The binder covers a mostly β-sheet surface of its target, rich in aromatic side chains and bordered by loops that carry charged ones. That target is tumor necrosis factor ligand superfamily member 11 (RANKL) from snakes, and the binder is a 79-residue miniprotein. All structures and binding effects described here are computed predictions, not laboratory measurements.

Target sequence: MTAGTGKVNLTCWHHDKGWANVLNMTFSDGKLIANHDGFYYLYANVCFRHHETLGNLTGQTLQLMVYVIKTDVKRRNSVILMKGGSTKNWSGDSEFHFFSVNVGGFFKLKSGEIVSIQVSYPSLLDHSPEGTYFGAFKIRDSD

Starting binder: GLALEVRMEPVKSQASPETAEAVRRNVIPRIQAAAPEVIRHLRLAGAKVGEELTVDLLPQLADGKLIRYELKLKIVPAN

Initially, the binder's first helix lies across target Y41, Y43, F106 and F137 and reaches target R140. Its second strand makes a backbone hydrogen bond with target A136, and its third touches target W19 and F137. Each step makes one or more replacements in the current lead, the best binder so far.

Step 1, A34Y/L61I, comes out far behind in the prediction. Binder A34, in the helix, sits against target Y41, while L61, in the second strand, only grazes target P129. The variant has no reliable pose. A tyrosine may be too large for the space alanine occupies, but its effect cannot be separated from that of L61I.

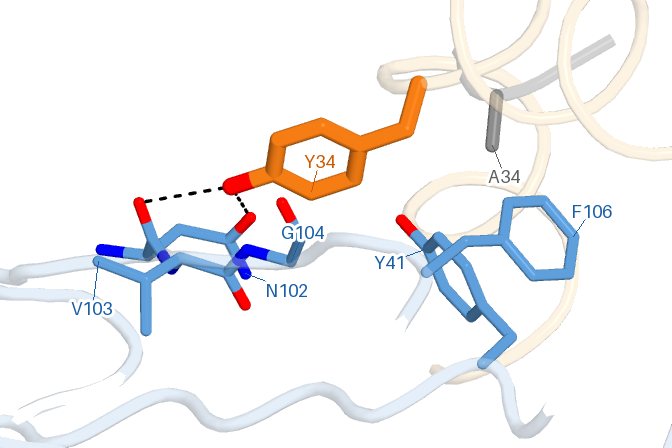
A34Y near target Y41, N102 and F106, with the old side chain gray, the new one orange and target residues blue. Only one of the repeated predictions is pictured each time, with dashes for its possible hydrogen bonds; some don't hold up in repeat predictions, and the text doesn't count them.

In step 2, I31W alone is predicted to be severely damaging. The binder's isoleucine extends from the helix to target F137, and with tryptophan there the binder cannot be placed confidently. The likely reason is size: both residues are hydrophobic, but a rigid indole needs much more room.

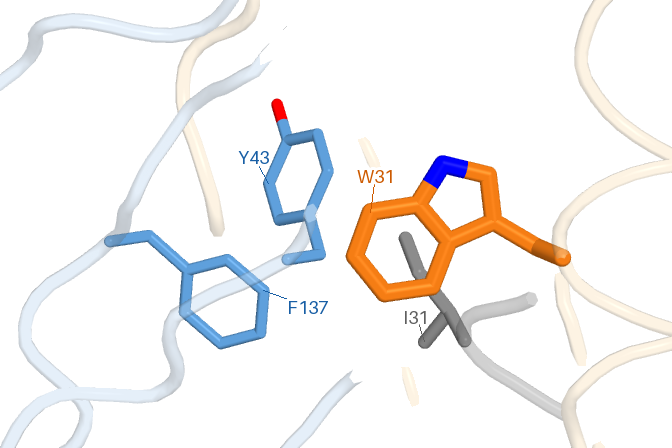
I31W beside target Y43 and F137.

Step 3 tries L44N/L71V, which falls far behind the current lead. Binder L44, in the helix, leans on target R140, and L71, in the third strand, meets target F137. No dependable complex emerges afterward. Asparagine is polar and valine has a shorter reach than leucine, so either could cost nonpolar contact.

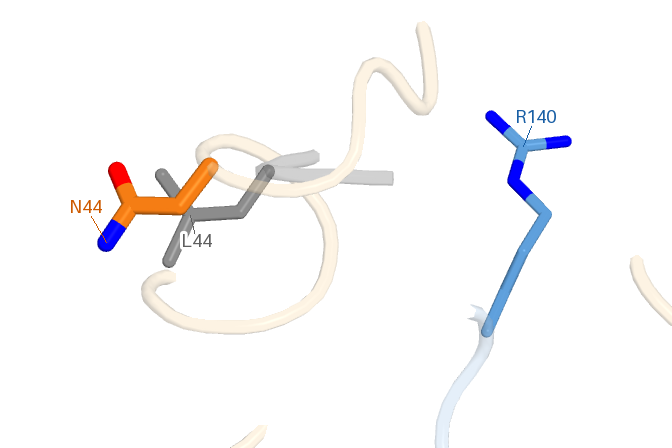
L44N with target R140.

H41W/L61T, in step 4, is also predicted to do great damage. Binder H41 nestles among target F39, F106, I139 and R140 and hydrogen-bonds to that arginine, whereas L61 hardly reaches the target. The new contacts are too uncertain to read. Crowding at this well-surrounded helix position is plausible, though the threonine may contribute.

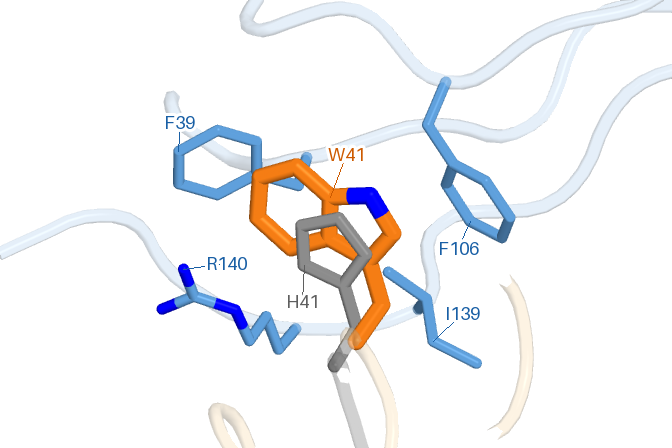
H41W, laid onto the earlier design's pose, among target F39, F106, I139 and R140.

Step 5, R30Q/A34S, is predicted to be tolerated, finishing about level with the current lead. Binder R30 touches target Y43 and hydrogen-bonds to target N45 and N102. Glutamine keeps the N102 bond, gives up the other two partners and adds a backbone hydrogen bond with target Y41. Serine at 34 stays against Y41 and also hydrogen-bonds to it, while binder L66 gains target F27. These exchanges seem to balance, suggesting that this part of the helix can do without a positive charge. Neither replacement is carried forward.

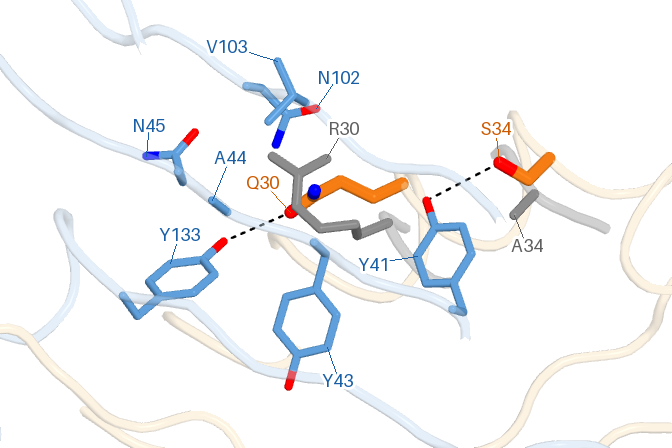
R30Q/A34S facing target Y41, Y43, N45 and N102.

With H41F/L58E, step 6 lands far behind in the prediction. Binder L58, in the second strand, rests on target F27 and makes the backbone bond to target A136. The variant finds no convincing placement. Glutamate would bring a charge into nonpolar surroundings, and phenylalanine at 41 cannot make histidine's hydrogen bond to target R140. Either could explain the loss.

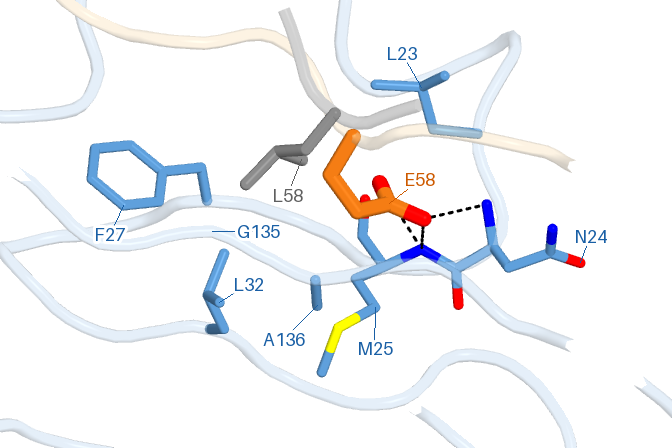
L58E near target L23, M25, F27 and A136.

Step 7 makes the single replacement L58Y, which is predicted to be damaging. Tyrosine still touches target F27, but the backbone bond to target A136 disappears, and binder H41 and L44 both lose hold of target R140. The larger ring probably nudges the strand out of position and shifts the helix with it. A side chain can thus matter to a bond made entirely by backbone atoms.

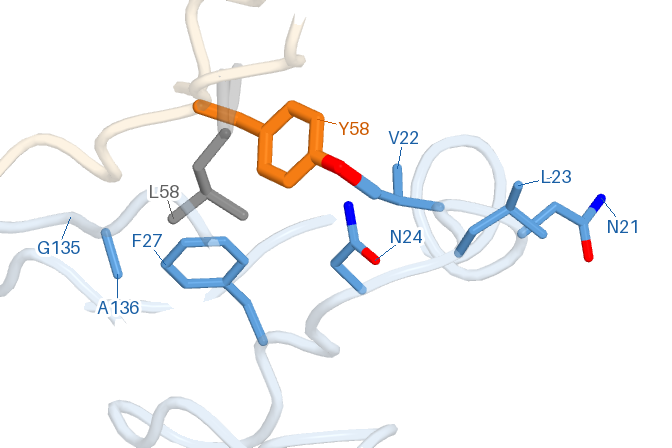
L58Y alongside target L23, F27, G135 and A136.

In step 8, E37Q comes out far behind. Binder E37 lies on the helix against target F106, and the glutamine variant yields no trustworthy pose. The two side chains are nearly the same size, so the charge may matter, but the starting contact does not explain so large an effect.

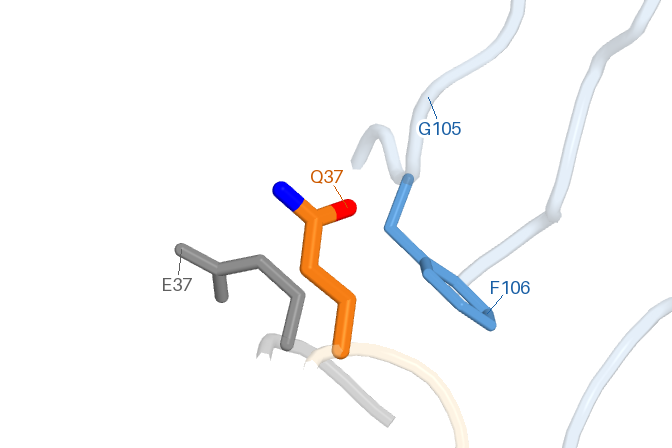
E37Q next to target G105 and F106.

Step 9, L44I/Q60R, trails the current lead in the prediction. Binder residue 44 moves from target R140 to F39. In the second strand, residue 60 trades a hydrogen bond to target Y43 for contact with target W13, F27 and F134, including a backbone bond to F134. Elsewhere, binder G46 and E51 engage target R140 and L73 reaches target F137, but I31 leaves that ring, and H41 loses target I139 and its bond to R140. The new contacts apparently fail to repay those surrendered.

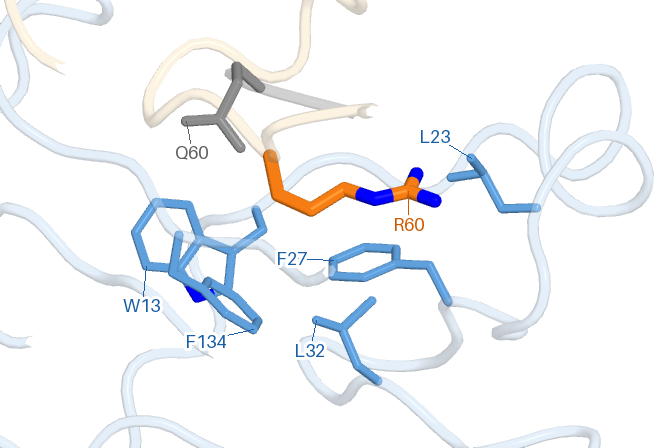
Q60R with target W13, F27 and F134, the old binder laid onto the new pose.

D56W/L71M, in step 10, is predicted to be highly damaging. Binder D56, in the second strand, only skims target L23, N24, A136 and F137, while L71 presses on F137. How the variant would sit is unresolved. Tryptophan may not fit, or flexible methionine may support the target ring less well than leucine does.

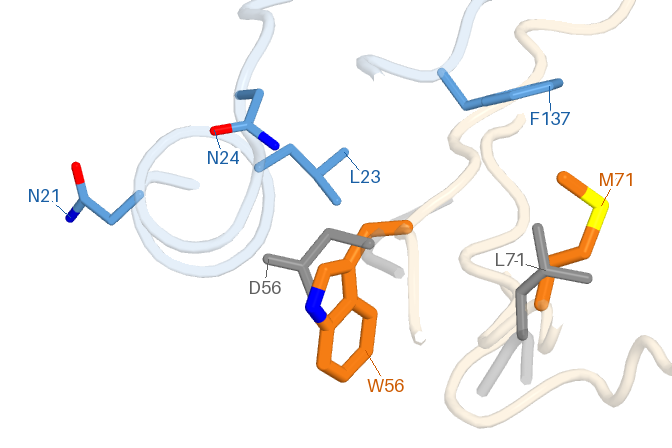
D56W/L71M around target N21, L23, N24 and F137.

Step 11 introduces L53E, which comes out ahead in the prediction. The leucine, in the binder's second strand, has no stable target contact, whereas glutamate lies against target R140 and forms a salt bridge with it. Binder A45 adds a backbone hydrogen bond to the same arginine and L73 meets target F137, although H41 lets go of target I139 and R140. The gain probably comes from giving an exposed positive charge a complementary partner, using a position that contributed little to the interface. This variant becomes the current lead.

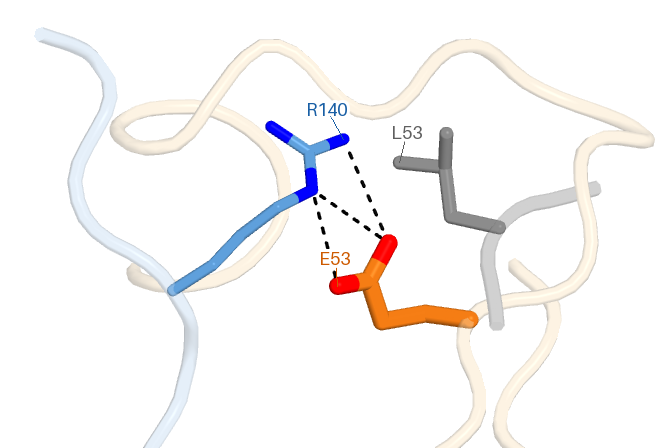
L53E with target R140.

Step 12 adds L61Q and is predicted to be neutral. In the current lead, binder L61 touches target P129 and Y133, while glutamine instead hydrogen-bonds to the backbone of target C12. Binder V27 gains target Y43 and D56 bonds to target N24, but binder T19, A22 and Q60 lose contact with target P129, E130 and F27, respectively. Polar bonds appear to offset the lost packing, and the replacement is not kept.

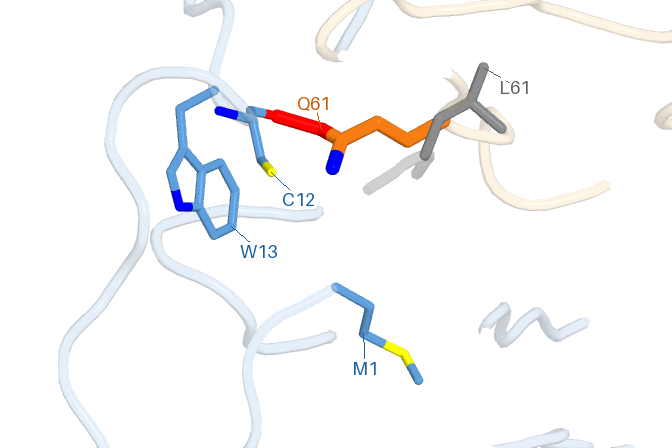
L61Q near target M1, C12 and W13, the old binder laid onto the new pose.

For step 13, L73E, the predicted damage is large. Binder L73, in the third strand, has rested on target F137 since step 11, and with glutamate there no credible pose remains. The same chemical swap that helps beside an arginine here faces a phenyl ring, which presumably cannot compensate a carboxylate for losing its water.

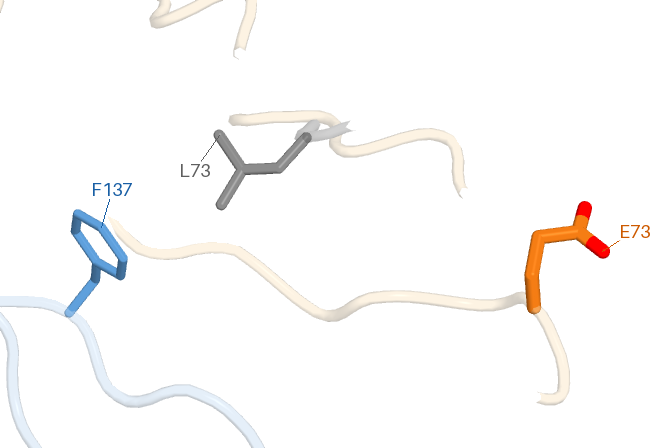
L73E, laid onto the earlier design's pose, beside target F137.

L42F/L57I comes out behind in step 14. Binder residue 42, in the helix, touches target I139 both before and after. Residue 57, in the second strand, keeps its present contact with target Y43 and adds F137. Binder G46 also gains a backbone hydrogen bond to target R140, and R68 reaches target V22. These contacts do not account for the setback, a reminder that touching more residues need not mean fitting better.

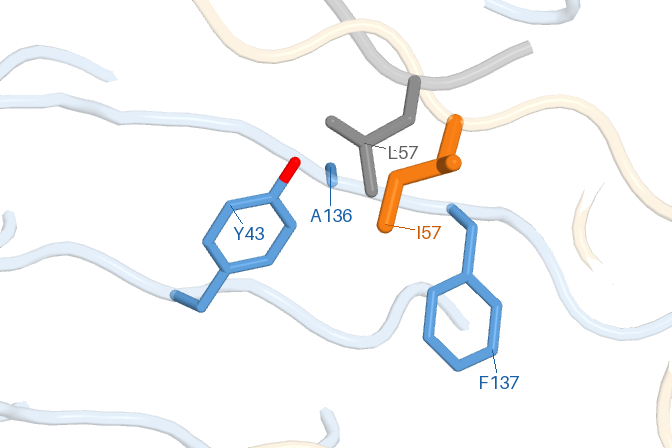
L57I among target Y43, A136 and F137.

Step 15, Q60S/L61Y, is predicted to be damaging. In the current lead, binder Q60 lies against target F27 and F134 and pairs its backbone with F134. Serine hydrogen-bonds to target Y43 instead. Tyrosine at 61 takes over the backbone pairing, leaving target P129 and Y133 for W13, H14, F27 and F134. Binder V27 gains target Y43, but A62 loses its contact and backbone bond with target T132. The strand seems to slip by one residue, at the expense of the following loop.

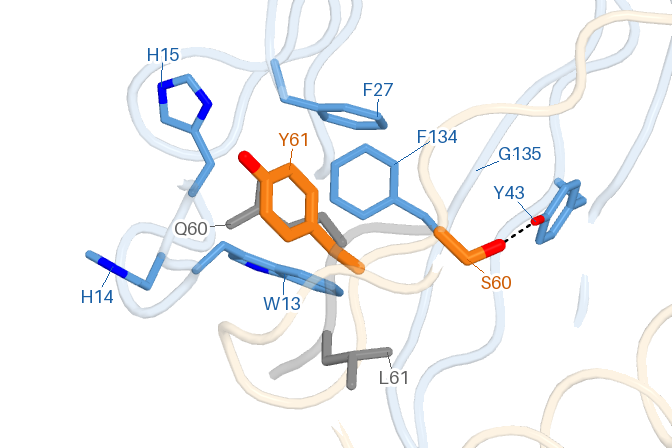
Q60S/L61Y with target W13, H14, F27, Y43 and F134.

In step 16, A47V/P59N is predicted to be advantageous. Binder residue 47, in a loop, only brushes target R140 as either alanine or valine. In the second strand, P59 rests on target Y43, whereas asparagine hydrogen-bonds to that tyrosine and lies against target Y133. Binder V27 also picks up Y43. An amide suits a tyrosine hydroxyl, and removing proline may let the strand adopt a more regular shape. The contacts point to P59N, though neither replacement is tested alone. Both are carried forward.

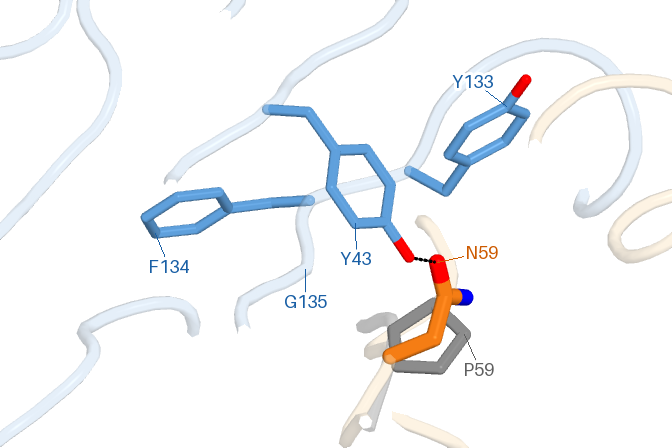
P59N near target Y43, Y133, F134 and G135.

The best design overall carries A47V/L53E/P59N and comes out far ahead of the start in the prediction, with a confidently modelled interface.

Final binder: GLALEVRMEPVKSQASPETAEAVRRNVIPRIQAAAPEVIRHLRLAGVKVGEEETVDLLNQLADGKLIRYELKLKIVPAN

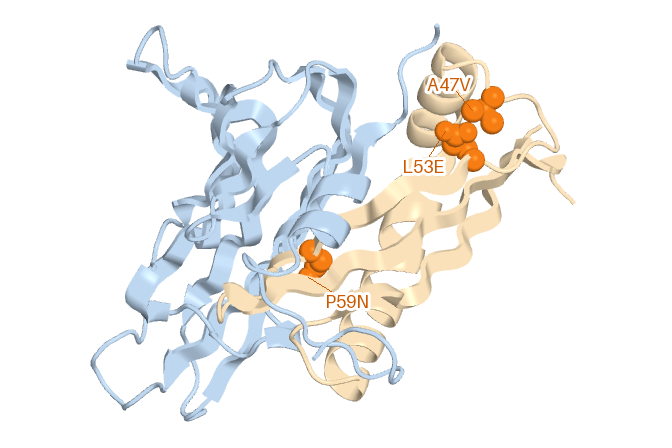
The whole final complex, with the target pale blue, the binder pale orange and the side chains of A47V/L53E/P59N as orange spheres.

Against this target, the predictions favor an aliphatic cluster around target F137, supplied by binder I31, V55, L57, L71 and L73. Along the helix, they favor a small residue at 34 against target Y41, with glutamate at 37 and histidine at 41 beside target F106. The second strand is held by backbone bonds from binder L58 and Q60, and the adjoining A62, to target A136, F134 and T132, with leucine preferred at 58. Polar side chains do best where a partner awaits: glutamate at 53 for target R140 and, probably, asparagine at 59 for target Y43. Glutamine is tolerated at binder position 61, and at 30 alongside serine at 34.

The predictions argue against tryptophan at binder position 31, tyrosine at 58, a negative charge at 73 and neutralizing E37. Larger aromatics at 34, 41, 42, 56 and 61 also look unfavorable, though they appear only in paired replacements. Overall, they favor preserving the nonpolar fit and backbone pairing while adding complementary polar contacts around them.